Biochemist: The target is a tetratricopeptide repeat protein from Streptomyces, possibly just one domain: MSFAVSPGCALALDPGHASAYASRGVAHHRLGHRDRALADLDRALELNPSYAWARERRDAVVRDRDG

The starting binder is this nanobody: QVQLVESGGGLVQAGGSLRLSCAASGNIFGGDLMGWYRQTPGSQRELVATIVLLPIFDAGNTNYVDSVKGRFTISGDNAKNTVYLQMSSLKPEDTAVYYCNLENPGSGDTPGEEYWGQGTQVTVSS

Folding the sequences together gives this model.
Amino acid sequence: MSFAVSPGCALALDPGHASAYASRGVAHHRLGHRDRALADLDRALELNPSYAWARERRDAVVRDRDG
Amino acid sequence: QVQLVESGGGLVQAGGSLRLSCAASGNIFGGDLMGWYRQTPGSQRELVATIVLLPIFDAGNTNYVDSVKGRFTISGDNAKNTVYLQMSSLKPEDTAVYYCNLENPGSGDTPGEEYWGQGTQVTVSS
């Protein structure tokens, strides 16, 4: 079984596909699906705890819920 | 850098169909978020549909706004760096300029990057 991983991506060597979860989380946020956005962004951060982009996006989702 | 070129727009009667294409002429990576947005004069760009280019999700790699569900289908061909929007059952309110968007989600301390196409006009007459 093989995964389609692009060699030039900084997250290309992450076997858990953290970037794909982060991207889907952002899509959910843009669609107004806050709980799904948080779930995907949390999964991205579980796979890569140092993923600053995903953390920033997660913080934005939290701010939208509280605002 | 990535350049995005939309095509396939045009004039169509209500109830008709169009297929939009968005071709990327630069490197794109798995895990990127691509989407279609549309804009009418005097309004902000409105999200229409998204696709995540790395197919690790079953049916969950695409998303649509409610107003187009069941009428529009987004799909992609990673090998060709191309995303499509199949539009059917078109209505006059679908009239807009349609833009392709690509967002690379970055990693670690690296910020993401975002790219927009030039847009393609879709006009649906009653």
């Amino acid at each position: 079984m093989s995964f389609a991983v692009s060699p030039g991506c900084a997250l290309a060597l992450d076997p858990g596909h953290a970037s794909a979860y982060a991207s889907r989380g952002v899509a959910h946020h843009r669609l107004g699906h806050r709980d799904r956005a948080l779930a995907d962004l949390d999964r991205a951060l579980e796979l890569n705890p140092s993923y600053a982009w995903a953390r920033e996006r997660r913080d934005a989702v939290v701010r939208d819920r509280d605002g | 850098q990535v350049q995005l070129v939309e095509s396939g727009g045009g004039l169509v009667q209500a109830g008709g169909s169009l297929r939009l294409s968005c071709a990327a002429s630069g490197n794109i990576f798995g895990g990127d978020l691509m989407g279609w947005y549309r804009q009418t004069p005097g309004s902000q760009r409105e999200l229409v549909a998204t696709i995540v280019l790395l197919p690790i999700f079953d049916a969950g790699n695409t998303n649509y706004v409610d107003s187009v569900k069941g009428r529009f289908t987004i799909s992609g061909d990673n090998a060709k760096n191309t995303v499509y929007l199949q539009m059917s059952s078109l209505k006059p309110e679908d009239t807009a300029v349609y833009y392709c968007n690509l967002e690379n989600p970055g990693s670690g301390d690296t910020p993401g990057e975002e790219y927009w196409g030039q847009g393609t006009q879709v006009t649906v007459s009653s």

Where do they meet?

Structural biologist: Mainly on the target's helical stretch from Ser19 to Leu31, flanked by His17, Tyr51 and Trp53. All three nanobody CDR loops take part, along with some framework residues. Numbering is sequential along each chain, without an antibody scheme. All structures and binding effects here are predictions and may be mistaken.

Biochemist: The first variant has L54I and G112T. Binder Leu54 rests against target His17 and Ala20, while Gly112 grazes Trp53. What happens?

Structural biologist: Predicted affinity decreases, and the complex has no reliable placement. Both new side chains branch near the backbone, which may constrain their loops, but their effects can't be separated.

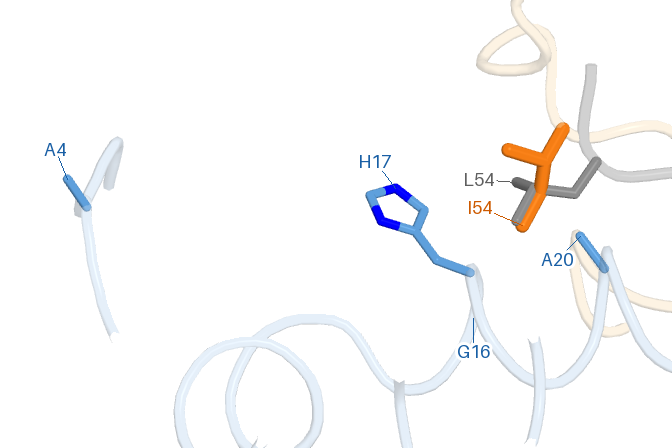
L54I near target His17 and Ala20, with the old side chain gray, the new one orange and target residues blue. In every panel, a dashed line is a polar contact in that particular model; the description keeps to bonds found in a majority of the models.

Biochemist: What about P105L with D109Y? In CDR3, Pro105 touches target Ser19 and Trp53 and makes a backbone hydrogen bond to Tyr51. Asp109 just brushes Ala52.

Structural biologist: Predicted affinity is far lower, and the pose is uncertain. Proline's ring may hold the loop in shape for that hydrogen bond, though the tyrosine could also matter.

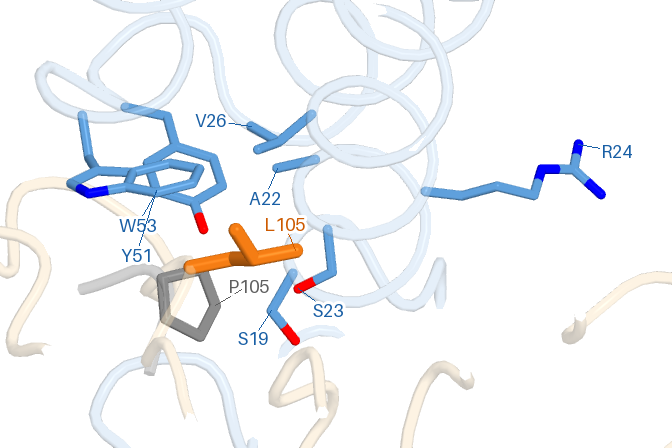
P105L with target Ser19, Tyr51 and Trp53.

Biochemist: And L33E with T50V? Binder Leu33 lies on target Val26 and Ala27, and Thr50 also meets Ala27.

Structural biologist: The pair is predicted to diminish binding sharply, leaving no dependable pose. Burying a charge against those nonpolar residues is probably costly, although Thr50 also loses its hydroxyl.

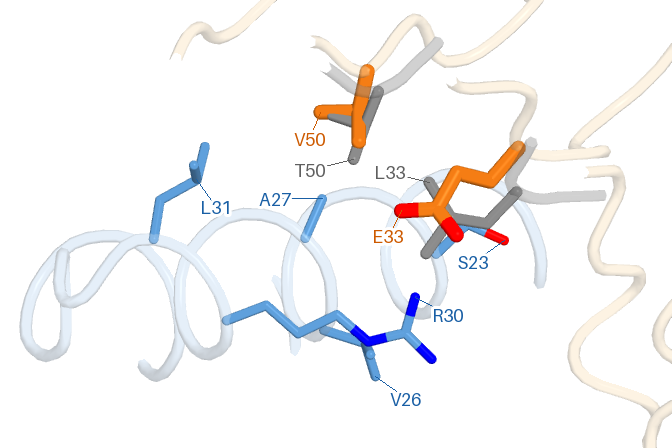
L33E and T50V with target Val26, Ala27 and Arg30.

Biochemist: How does P105R do alone, replacing the proline beside target Ser19, Tyr51 and Trp53?

Structural biologist: Predicted affinity is lower. The arginine only skims those residues and Ser23, and the backbone hydrogen bond disappears. Binder Glu114 gains a salt bridge to target Arg30, but that apparently can't replace proline's compact fit.

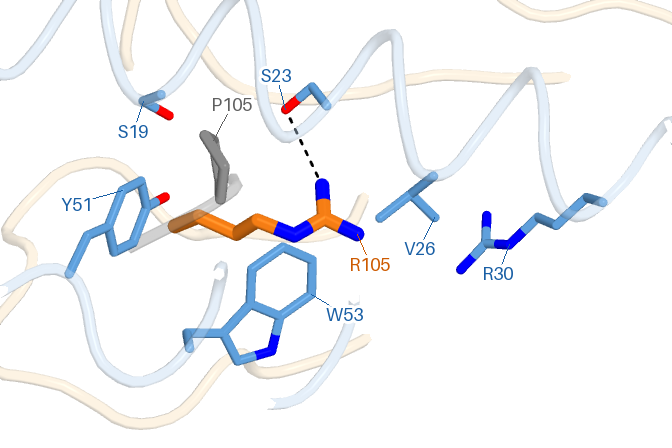
P105R with target Ser19, Ser23, Tyr51 and Trp53.

Biochemist: Take G31D with V52P. The backbone of binder Gly31 hydrogen-bonds to target Ser23, and Val52 nestles among Ala20, Ser23 and Arg24.

Structural biologist: Predicted affinity decreases steeply, with no trustworthy arrangement. Aspartate might crowd the helix, or proline might distort the start of CDR2.

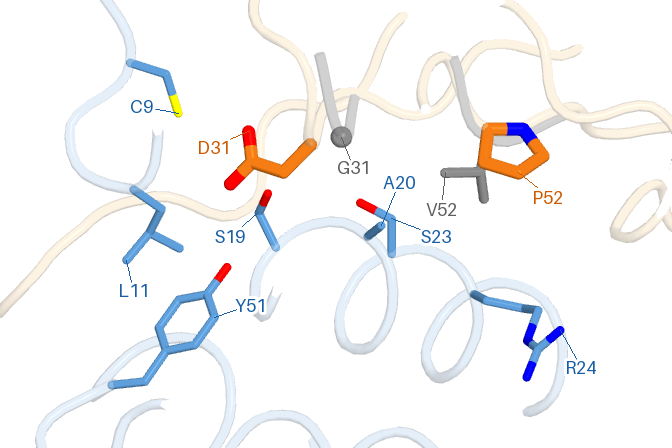
G31D and V52P with target Ala20, Ser23 and Arg24.

Biochemist: Suppose that same valine shrinks, in V52A, together with S107E? Binder Ser107 has only a glancing contact with target Tyr51.

Structural biologist: Predicted affinity is much lower, and the placement is unresolved. Alanine may leave a gap over the helix, though the added charge could contribute.

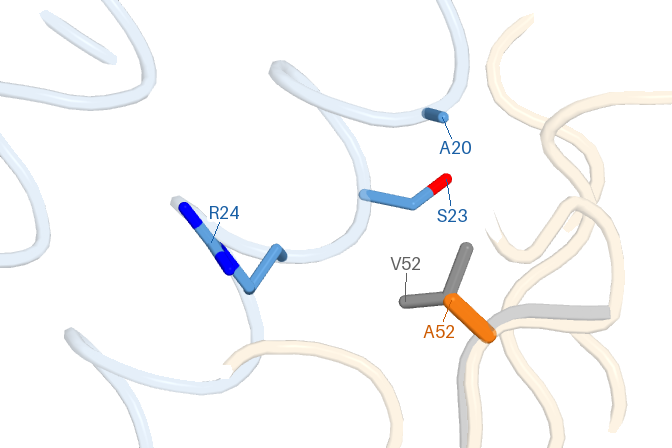
V52A with target Ala20, Ser23 and Arg24.

Biochemist: What of L33F with G108F? Leu33 covers target Val26 and Ala27, while Gly108 lightly touches the stretch from Ser50 to Trp53.

Structural biologist: They are predicted to diminish binding greatly, and no clear pose emerges. Either ring could be too bulky for its space.

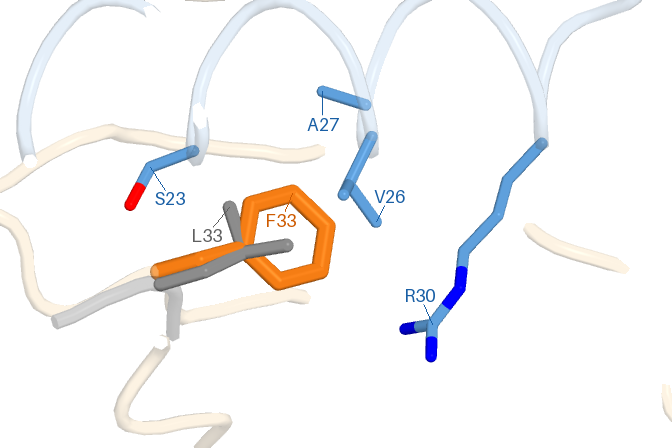
L33F with target Ser23, Val26 and Ala27.

Biochemist: And L33K with L54T, replacing the leucines over the target's Val26 and Ala27 and its His17 and Ala20?

Structural biologist: There is a large decrease in predicted affinity, again without a credible pose. Lysine brings charge to a nonpolar patch, and the shorter threonine may lose reach. Either could be responsible.

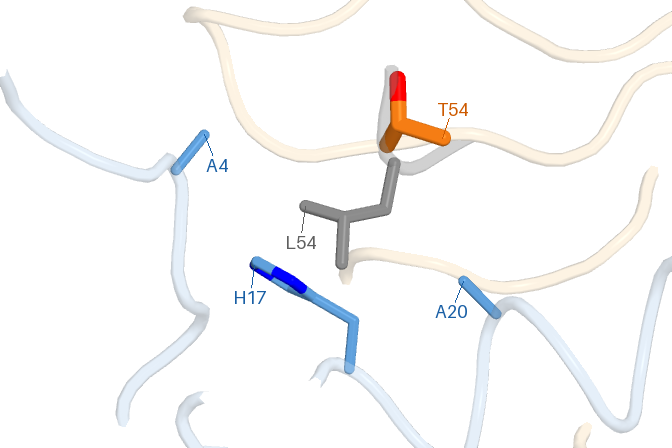
L54T with target Ala4, His17 and Ala20.

Biochemist: What does G112S do by itself, given how little that glycine touches target Trp53?

Structural biologist: Predicted affinity is lower, and the pose becomes uncertain. So faint a contact doesn't explain it. Perhaps CDR3 needs glycine's backbone freedom here.

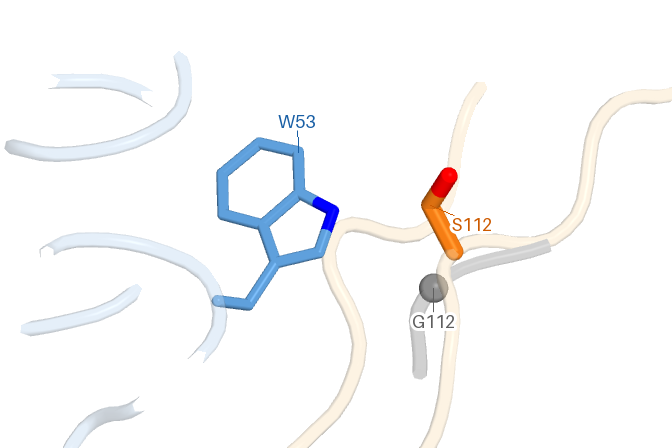
G112S beside target Trp53.

Biochemist: Now F29W with L33F. Binder Phe29 has no consistent target contact, while Leu33 sits on Val26 and Ala27.

Structural biologist: Predicted affinity decreases markedly, with no convincing placement. Every variant replacing Leu33 has fared badly, suggesting that leucine's size and nonpolar character suit the patch, but each carries a second mutation.

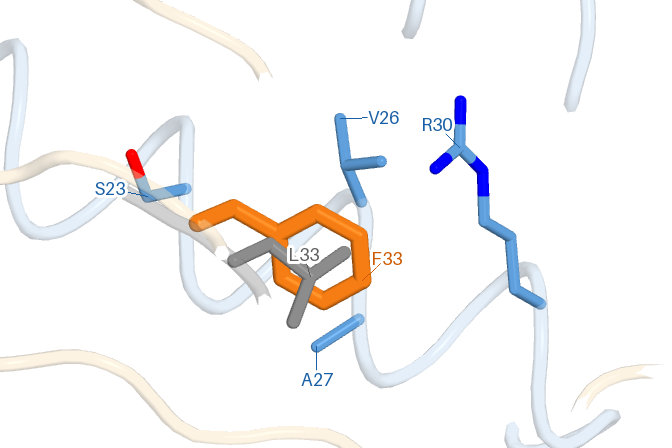
L33F with target Val26, Ala27 and Arg30.

Biochemist: What about L53V with E113K? Neither binder Leu53 nor Glu113 keeps a steady contact with the target.

Structural biologist: Predicted affinity increases, making this the best design so far, and both mutations carry forward. The pose shifts and Val53 meets target Phe3, while Lys113 still has no lasting partner. Binder Leu54 loosens from Ala20, and Phe57 from Tyr21. The new nonpolar contact may help, but so might the charge reversal.

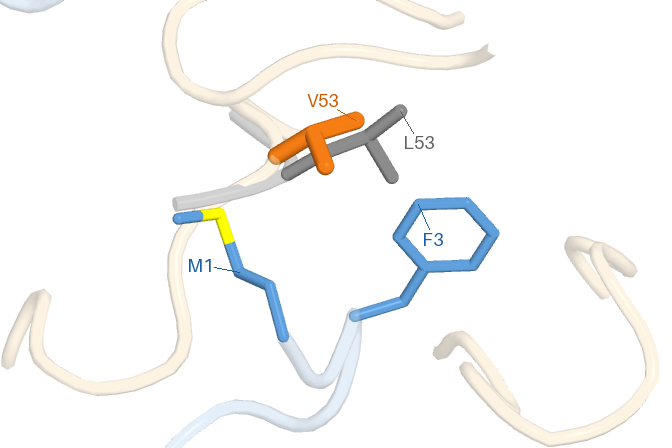
L53V with target Met1 and Phe3.

Biochemist: On that background, how do L54R and I56G fare? Leu54 now only brushes target Met1, Ser2 and Ala20, and Ile56 grazes Ala10.

Structural biologist: They are predicted to boost binding, and both join the best design so far. The pose shifts again. Arg54 forms a salt bridge with target Asp14, hydrogen-bonds to its backbone and to His17, and leans on His17 and Ala20. Gly56 just skims His17. Binder Phe57 settles against Tyr21 and Arg24, and Gly30 gains a backbone hydrogen bond to Ser19. Arginine's reach and charge seem to suit this polar edge, and glycine may make room, but neither is tested alone.

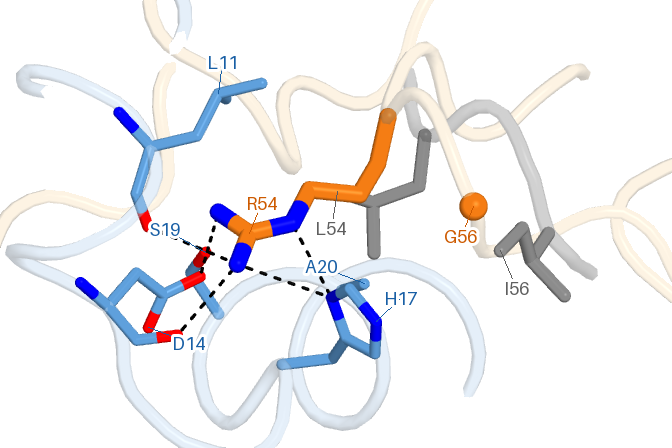
L54R and I56G with target Asp14, His17 and Ala20.

Biochemist: What happens with E103I? Binder Glu103 forms salt bridges with target Arg30 and Arg57 and lies against Trp53.

Structural biologist: Predicted affinity is higher, so this becomes the best design so far. Ile103 gives up the salt bridges and keeps the Trp53 contact. A nonpolar side chain probably suits that ring better, and the bridges may not have repaid the cost of stripping water from glutamate. In this design, binder Glu114 pairs with Arg30.

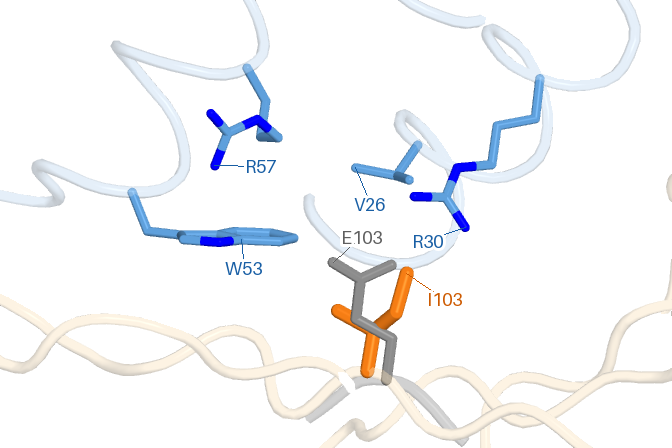
E103I with target Arg30, Trp53 and Arg57.

Biochemist: With Ile103 in place, what about P55I and G112W? Pro55 makes slight contact with target His17, as Gly112 does with Trp53.

Structural biologist: Predicted affinity decreases. Ile55 reaches target Gly16, and Trp112 lies against Val26 and Trp53. However, binder Arg54 loses its hydrogen bonds to His17 and the Asp14 backbone, and Val52 loses contact with Ser23. The added bulk may unseat CDR2, though either mutation could be the cause.

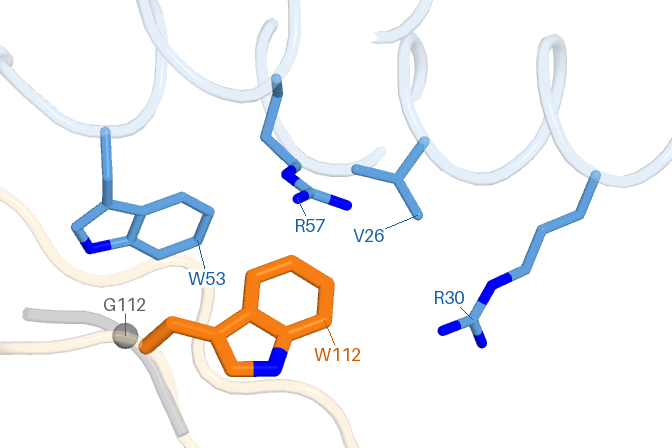
G112W with target Val26 and Trp53.

Biochemist: And M34V, where the binder's methionine has no steady target contact?

Structural biologist: It is predicted to diminish binding. Valine makes no steady contact either, yet the hydrogen bonds from binder Gly30 to Ser19 and from Arg54 to the Asp14 backbone vanish. Met34 may support the loops from within the nanobody.

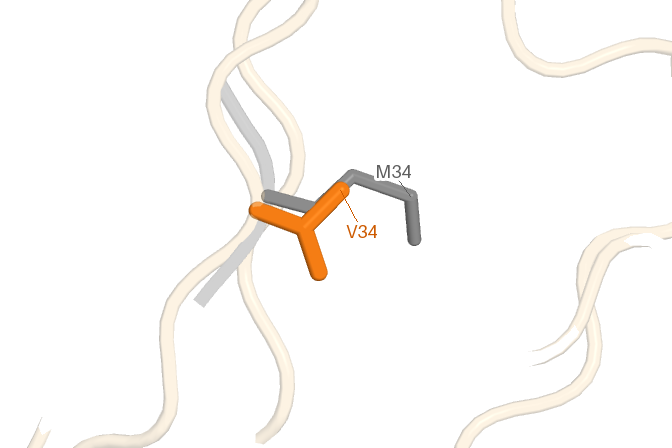
M34V, with no target residue close enough to draw.

Biochemist: What about P105I with G108D? Pro105 retains its contacts with target Ser19, Tyr51 and Trp53, and Gly108 now shares a backbone hydrogen bond with Ala52.

Structural biologist: Predicted affinity is far lower, with no reliable pose. Both mutations could disturb the CDR3 shape that brings its backbone to the target.

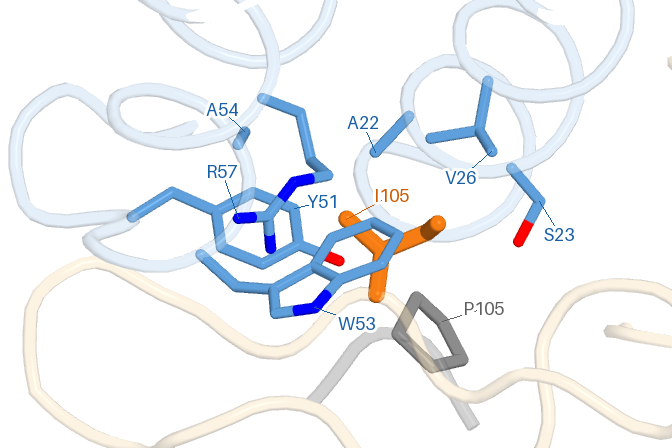
P105I with target Ser23, Tyr51 and Trp53.

Biochemist: Which design comes out best overall?

Structural biologist: The one carrying L53V, L54R, I56G, E103I and E113K. Its interface is confidently modelled, and its predicted affinity is far higher than the starting nanobody's. Its sequence is: QVQLVESGGGLVQAGGSLRLSCAASGNIFGGDLMGWYRQTPGSQRELVATIVVRPGFDAGNTNYVDSVKGRFTISGDNAKNTVYLQMSSLKPEDTAVYYCNLINPGSGDTPGKEYWGQGTQVTVSS

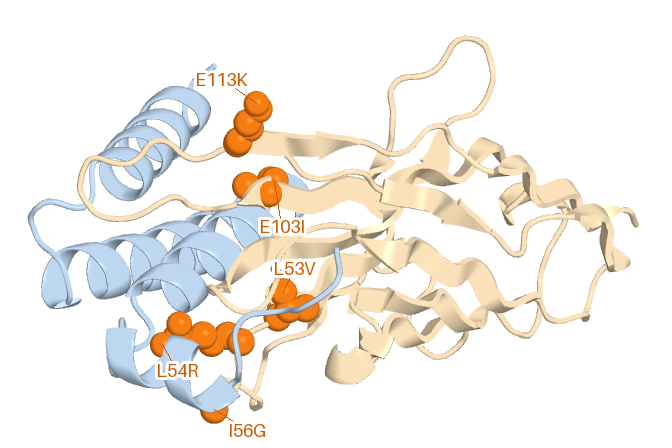
The final complex, with the target pale blue, the binder pale orange and side chains that differ from the start as orange spheres.

Biochemist: So what does this target want from a binder?

Structural biologist: The predictions favor a close, largely nonpolar fit along the helix: binder Leu33 over Val26 and Ala27, Val52 over Ala20 and Ser23, and aromatic Phe57 against Tyr21 and Arg24. Framework Leu47 and Asn63 cover target Leu31. Target Trp53 suits nonpolar partners, namely Ile103 and Pro105.

Polar partners surround that core, with binder Arg54 reaching Asp14 and His17, and Tyr37 and Glu114 engaging Arg30. Binder glycines 30, 31, 60, 106 and 108 make backbone hydrogen bonds.

The predictions argue against replacing Pro105, Gly112 or Met34, each sensitive to a single mutation. Less certainly, since the evidence comes from paired mutations, they disfavor charge or aromatic bulk at binder position 33, alanine or proline at 52, and side chains at 31 or 108. They also warn against adding contacts at the expense of existing hydrogen bonds.